A tyrosine partway along a helix of the ATP synthase delta subunit from Bacteroidales gives this binding site its character: a broad aromatic ring with leucines and alanines for neighbors and a glutamate close by. Arginines lie further along the same surface, so a binder here has to satisfy both grease and positive charge. The binder is a 65-residue miniprotein. No binding was measured: the structures and every effect described below are the output of a prediction model.

Target sequence: MGTVSVRYARALLLYALEQGESEQVYAEMQALVERLRFIPAIRERIVDPTVSADKKQKMLEIALTDGKRDLSVSTTAFFRLVINAGRGDRLLFMATSYQSLYRIHNGIVPIQLVTAVPVGDKYRDRLKKLVEKVKHGKMEWMQTVDPSIEGGFVLQIDGYRLDASVATRLRRIRKELIDKNNRII

Starting binder sequence: MSDDDERDEREEEEFVLEVLRLLREIEENGGGPISPEQKERLREILKKYRPDDEAREFLRRLLRR

Predicted complex (target, then binder):
Amino acid sequence: MGTVSVRYARALLLYALEQGESEQVYAEMQALVERLRFIPAIRERIVDPTVSADKKQKMLEIALTDGKRDLSVSTTAFFRLVINAGRGDRLLFMATSYQSLYRIHNGIVPIQLVTAVPVGDKYRDRLKKLVEKVKHGKMEWMQTVDPSIEGGFVLQIDGYRLDASVATRLRRIRKELIDKNNRII
Amino acid sequence: MSDDDERDEREEEEFVLEVLRLLREIEENGGGPISPEQKERLREILKKYRPDDEAREFLRRLLRR
């Protein structure tokens, strides 16, 4: 399953490079991932056999563009193939695979910042400067707000994870208190 | 990974790429009939790659256009 999605995504990347559209397709796949995650009804309609292939194609186009602009030639052809080949259920994984392959192709280092609350530009810019001192390459920052970390931040770079969250610090303090009580008691 | 798995991956990748190239050309026709050259390419794709049932039927529908 993941293998089929990667093969389709790699073919899309090769084709988009031929068309000079690889960056536009990257933005379109990012939007597609967002829409499919936030609007589950789109996924349900794409796999619904009572919905014609043309209607599925139009729904995806509208979801990505709000009817205001055309998709790339590459993405349009890709949707046509995926829908008509009965593989619309794998479209989400194809899109995320394209993002990963595009980043590898262009030497882009994905950086994910998780904070408990939305943070201002100054805070984000300080973190960017710190990371740029130790990591080279083109960096693409993704910011997520997750109140469950309670404070601080979690930073993920190339699979390296720096967890400076309040939640993690409190867990460590709680464990230290339990260990100390066990030794005294 | 076996050599057979690696070959299968390349063949499916090539199939998708060839179909994307052809679909672009067909869509440039604006929905008109596909050319004899495009039909020949579809037949070659079907013969070389032997796609699964749904993809094969899709390409056969294009041949009937």

The tyrosine is the target's Tyr15. In the starting model the binder's helix 1 supplies most of the interface. Its Val16, Leu17, Val19, Leu20 and Leu23 cover a nonpolar strip that includes the target's Ala11, Leu14, Tyr15, Ala77, Phe78 and Leu81. Around that strip, the binder's acidic residues face the target's Arg7, Arg10, Arg80 and Arg87, while its Arg21 pairs with the target's Glu18. Helix 3 adds a smaller patch near the target's Asn84 and Ala85. Each step below is compared with the reference, the best design so far, which at the outset is the starting design.

## Step 1: Glu13Gln and Arg21Glu

Made together, Glu13Gln and Arg21Glu leave the design far behind the reference in the prediction, and the reference stays as it was. Both positions are on helix 1. In the reference, Glu13 forms a salt bridge with the target's Arg10 and also touches Ala11; Gln13 keeps a hydrogen bond to Arg10 but has no charge to offer. Arg21 lies against the target's Tyr15 and pairs with Glu18. Glu21 still meets the tyrosine, but now brings a negative charge near another one, a probable source of repulsion. The pair alone cannot show how much each edit contributes.

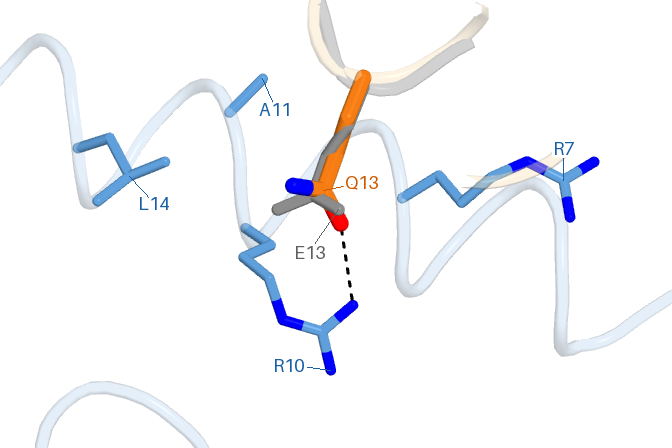
Binder edit Glu13Gln, with the old side chain in gray, the new one in orange and the target's Arg7, Arg10, Ala11 and Leu14 in blue. These views use one predicted model apiece and draw its polar contacts as dashes; a bond that most other predictions lack is treated as absent in the text.

## Step 2: Val19Ile and Arg21Ile

Val19Ile and Arg21Ile are tried as a pair, and predicted affinity is far lower than the reference's, which is kept. On helix 1, Val19 touches the target's Leu81, and Arg21 has the tyrosine contact and Glu18 salt bridge already described. With both edits in place the model no longer settles on a reliable docked arrangement, so there are no new contacts to read. Isoleucine is uncharged and cannot pair with Glu18, which may matter here. Val19Ile is a much milder change, but its share remains unknown.

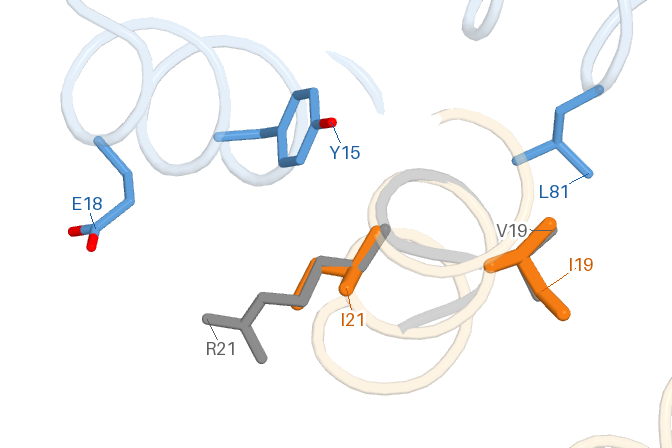
Binder edits Arg21Ile and Val19Ile beside the target's Tyr15, Glu18 and Leu81.

## Step 3: Glu12Gln and Arg61Lys

The combination of Glu12Gln on helix 1 and Arg61Lys on helix 3 comes out behind in the prediction, by a clear but not extreme margin. The reference is unchanged. Glu12 bridges two target arginines, Arg7 and Arg87; Gln12 still rests against Arg7 but loses both salt bridges, as expected for a neutral side chain. At the other end of the interface, Arg61 gives up its hydrogen bond to the target's Asn84, and Lys61 finds no lasting partner. Either loss could contribute, and this step does not separate them.

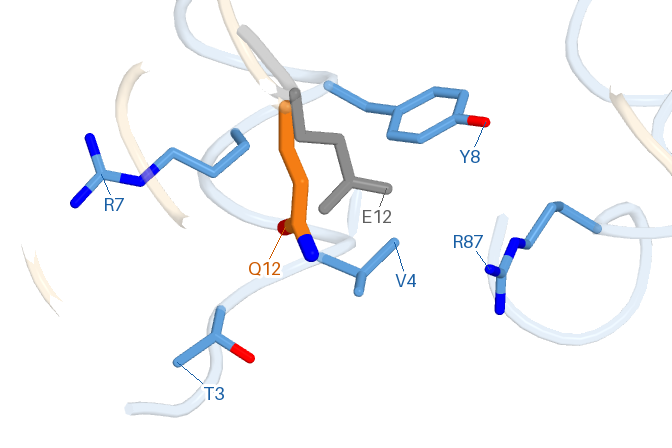
Binder edit Glu12Gln near the target's Thr3, Val4, Arg7, Tyr8 and Arg87.

## Step 4: Arg21Glu

Arg21Glu, now made alone, puts the design far behind the reference in the prediction, so Arg21 is retained. The residue sits midway along helix 1, touching the target's Tyr15 and paired with its Glu18. Reversing the charge removes that attraction and probably replaces it with repulsion. The predicted complex loses its definition, so the fate of the tyrosine contact cannot be read. This step does show that the edit is enough by itself for a large predicted loss, although it does not clear Glu13Gln of a part in step 1.

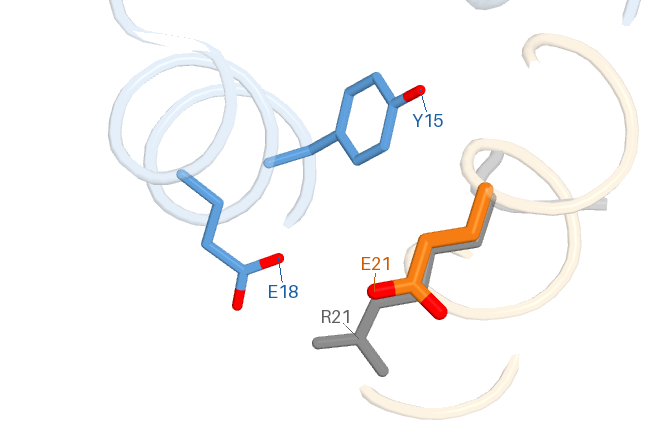
Binder edit Arg21Glu facing the target's Tyr15 and Glu18.

## Step 5: Leu20Phe and Leu23Tyr

Here two helix 1 leucines become aromatic, Leu20Phe and Leu23Tyr, and the predicted affinity drops a long way. The reference carries on unaltered. Leu20 is at the center of the nonpolar strip, reaching the target's Tyr15, Ala77, Phe78 and Leu81, while Leu23 lies against Arg80 and Leu81. No dependable placement is predicted for the edited binder. Two larger, flatter side chains may simply not fit where the leucines did, and tyrosine also brings a polar hydroxyl. Whether one edit or both cause the loss stays open.

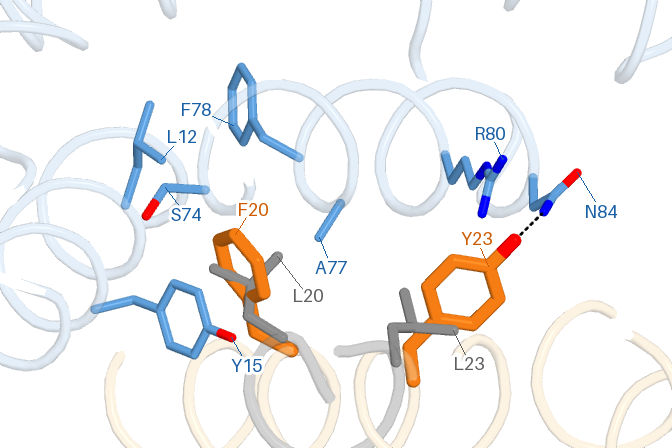
Binder edits Leu20Phe and Leu23Tyr among the target's Leu12, Tyr15, Ser74, Ala77, Phe78, Arg80 and Asn84.

## Step 6: Glu12Ala

With the single edit Glu12Ala, the design falls far behind in the prediction, and Glu12 stays in the reference. This is the helix 1 residue that forms salt bridges with the target's Arg7 and Arg87. Alanine has neither the charge to pair with them nor the length to make up for it with broader contact, a plausible reason for the loss. The model gives no trustworthy interface for the edited design, so the damage cannot be traced contact by contact.

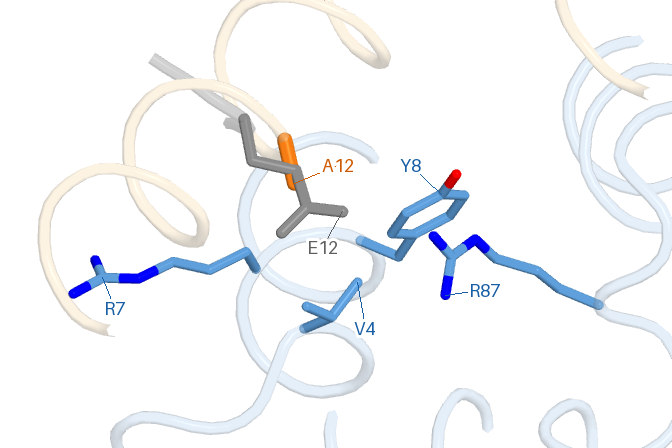
Binder edit Glu12Ala near the target's Val4, Arg7, Tyr8 and Arg87.

## Step 7: Asp52Tyr

Asp52Tyr changes a loop residue just ahead of helix 3, and predicted affinity is much lower. The edit is not kept. Asp52 makes one recorded contact, a salt bridge with the target's Arg87, the same arginine that the binder's Glu12 engages. Tyrosine is large and aromatic but carries no negative charge, so it cannot replace that pairing. This probably contributes to the result, though the binder's position on the target is too uncertain to show what Tyr52 does instead.

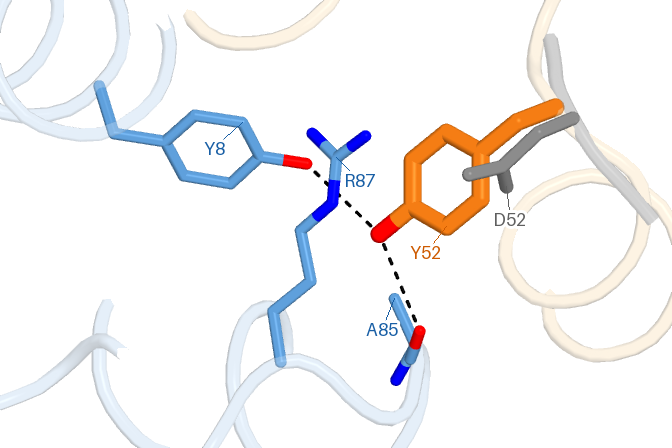
Binder edit Asp52Tyr near the target's Tyr8, Ala85 and Arg87.

## Step 8: Ala55Leu and Arg61Glu

Ala55Leu and Arg61Glu, both on helix 3, together send the design far behind the reference, which again stands. Ala55 is only loosely in touch with the target's Ala85, and Arg61 hydrogen-bonds to Asn84. One edit adds bulk at a close approach between two small residues; the other reverses a charge. Crowding by the leucine is one possible cause, but no well-defined complex is predicted, and the contacts cannot assign the loss to either edit.

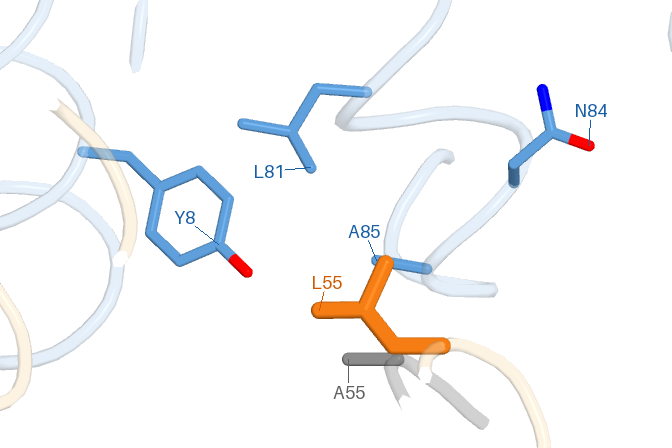
Binder edit Ala55Leu near the target's Tyr8, Leu81, Asn84 and Ala85.

## Step 9: Glu13Ile and Glu28Asn

Glu13Ile and Glu28Asn, both on helix 1, come out ahead in the prediction by a clear margin. The design carrying both becomes the reference. Glu13 gives up its salt bridge with the target's Arg10, yet Ile13 touches Arg7, Arg10 and Ala11, and the neighboring Glu12 gains contact with Tyr8. A nonpolar side chain may suit this spot because it can lie against both the alanine and the carbon-rich stems of the arginines. Residue 28 has no lasting target contact before or after, but since the edits came together, its contribution cannot be ruled out.

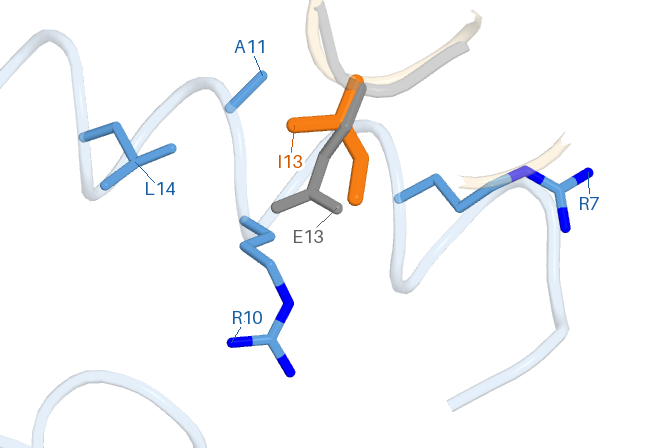
Binder edit Glu13Ile near the target's Arg7, Arg10, Ala11 and Leu14.

## Step 10: Glu54Lys

Predicted affinity is higher again with Glu54Lys, a single edit near the start of helix 3, and the gain is clear. Lys54 joins the reference, alongside Ile13 and Asn28. The edit swaps a negative side chain for a positive one, yet both versions touch the same target residue, Ala85. Nothing in the listed contacts accounts for the improvement, so the result supports lysine here without explaining why.

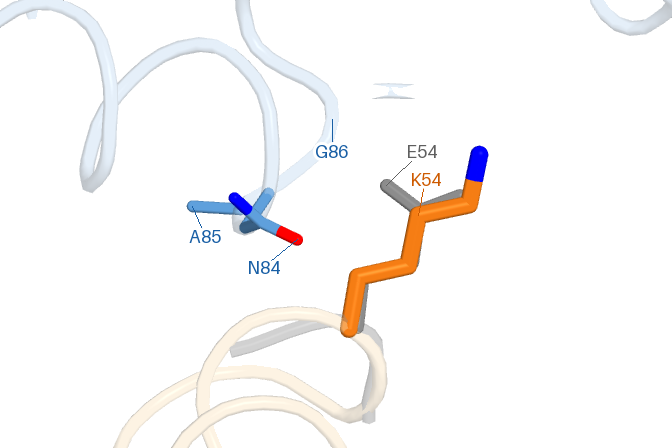
Binder edit Glu54Lys near the target's Asn84, Ala85 and Gly86.

## Step 11: Met1Pro and Leu59Phe

Met1Pro, at the flexible start of the chain, and Leu59Phe, on helix 3, together cost the design heavily in the prediction. Neither is kept. The binder's Met1 touches the target's own Met1, a contact that Pro1 loses. Leu59 has no lasting target contact, and Phe59 only grazes Leu81. Meanwhile the binder's Leu23 comes away from Ala77 and Arg80, and Phe58 from Leu81. The larger ring at position 59 may disturb its surroundings, but the pair does not reveal which edit is responsible.

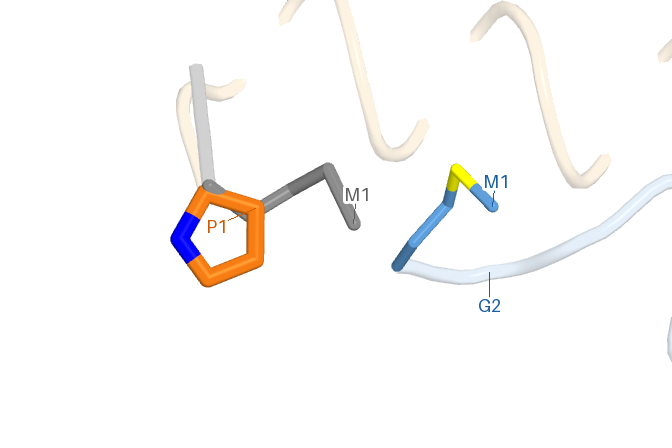
Binder edit Met1Pro near the target's Met1 and Gly2.

## Step 12: Asp8Thr

Asp8Thr, near the start of helix 1, leaves predicted affinity essentially level with the reference, and Asp8 is retained. Neither side chain makes a lasting contact with the target. Replacing a charged residue with a small polar one therefore changes little that the interface would be expected to notice.

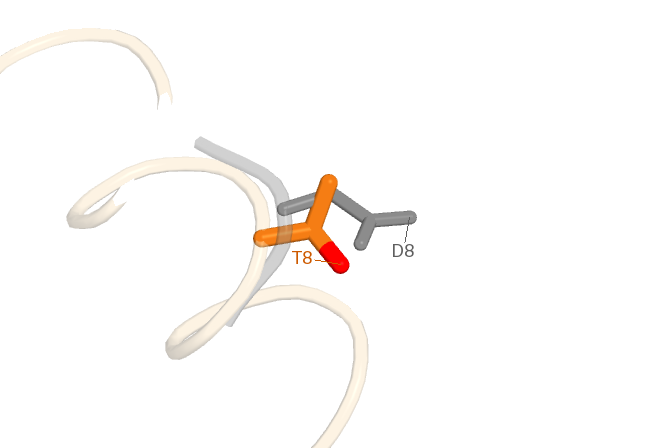
Binder edit Asp8Thr, with no target residue close enough to be drawn.

## Step 13: Glu12Leu and Arg24Val

For Glu12Leu and Arg24Val, both on helix 1, the prediction is a near tie, and the reference is not replaced. Leu12 loses the salt bridges to the target's Arg7 and Arg87 but touches Val4, Arg7 and Tyr8. That wider nonpolar contact may offset the lost charge, something the shorter alanine of step 6 could not do. Val24 keeps Arg24's contacts with Tyr15 and Val73. Because the edits are paired, a cost from one could be hiding a benefit from the other.

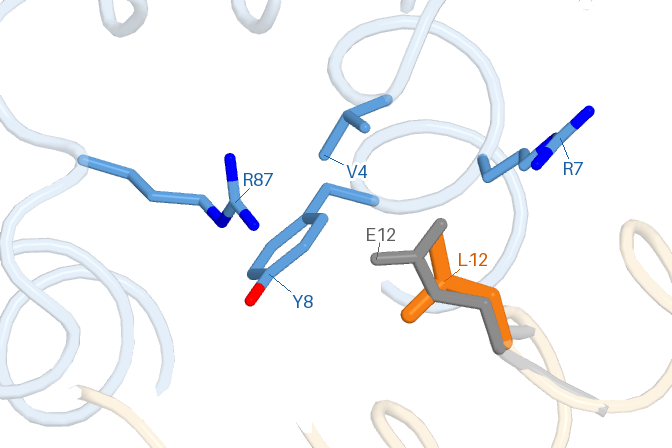
Binder edit Glu12Leu near the target's Val4, Arg7, Tyr8 and Arg87.

## Step 14: Arg65Gln

Changing the last residue of the chain, Arg65Gln, makes no real difference to the prediction, so the reference keeps its arginine. Position 65 has no lasting target contact with either side chain. A few contacts shift elsewhere: the binder's Leu23 trades Ala77 for Leu81, Val16 loses Leu81, and Arg61 now hydrogen-bonds to the backbone of Asn84 rather than its side chain. These shifts have no evident net effect.

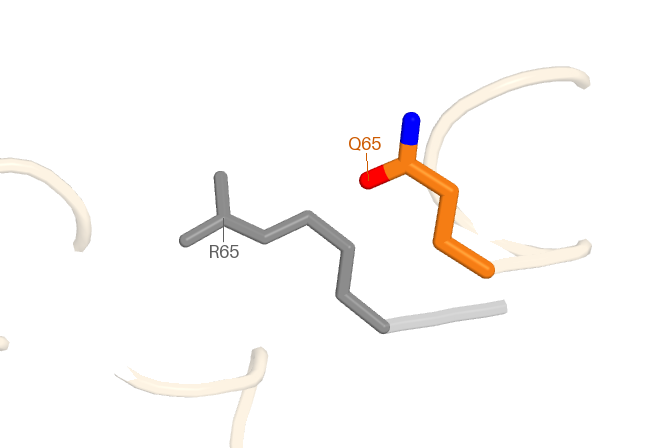
Binder edit Arg65Gln, with no target residue close enough to be drawn.

## Step 15: Leu17Ile

Leu17Ile, on the target-facing side of helix 1, is predicted to perform about as well as the reference, and Leu17 stays. Leucine touches the target's Leu14 and Tyr15; isoleucine touches Ala11 and Leu14 instead. The two side chains are equal in size and similarly nonpolar, which fits the even result. Arg24 also gains a hydrogen bond to Gln19, while the binder's Met1 loses the target's Met1.

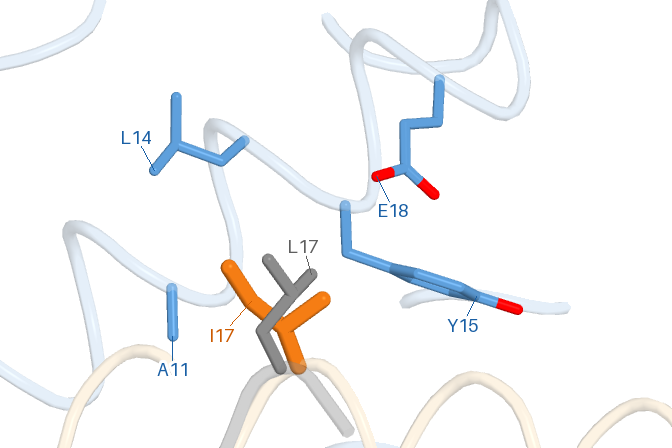
Binder edit Leu17Ile near the target's Ala11, Leu14, Tyr15 and Glu18.

## The best design and what the site favors

The best design overall is the one reached at step 10, with Glu13Ile, Glu28Asn and Glu54Lys. It comes out far ahead of the starting design in the prediction, and its modelled interface is well defined.

Best binder sequence: MSDDDERDEREEIEFVLEVLRLLREIENNGGGPISPEQKERLREILKKYRPDDKAREFLRRLLRR

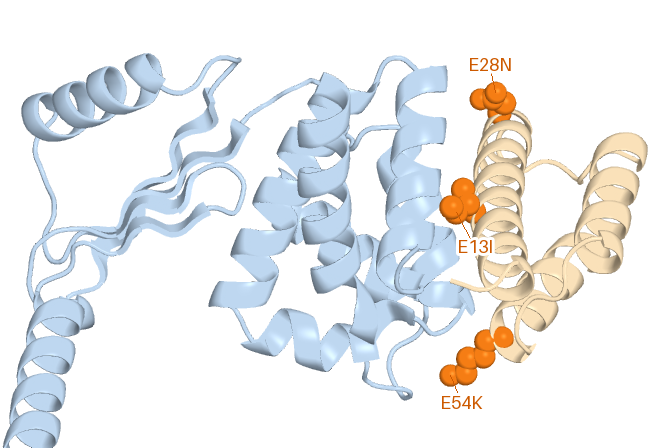
The whole complex, with the target in pale blue, the binder in pale orange and the side chains that differ from the start as orange spheres.

The predictions favor a binder whose first helix lays a nonpolar face over the target's Ala11, Leu14, Tyr15, Ala77, Phe78 and Leu81. Positions 16, 17, 19, 20 and 23 carry that face. Leucine and isoleucine are about equal at 17, while aromatic residues at 20 and 23 are best avoided together. Isoleucine at 13 looks favorable beside Arg7, Arg10 and Ala11, though it was tested only with Glu28Asn.

Charge matters most where it has a partner. Position 21 favors arginine, opposite the target's Glu18; glutamate there is heavily penalized even alone. Position 52 favors aspartate over tyrosine, facing Arg87. Position 12 needs either a negative charge for Arg7 and Arg87 or, less certainly, a sizeable nonpolar side chain; alanine is a poor choice.

On helix 3, lysine is preferred to glutamate at 54, for reasons the contacts do not show. Keeping alanine at 55 and arginine at 61 is the cautious choice, since changes there were tested only in pairs. Positions 8 and 65, away from the target, tolerate the edits tried and offer little to gain.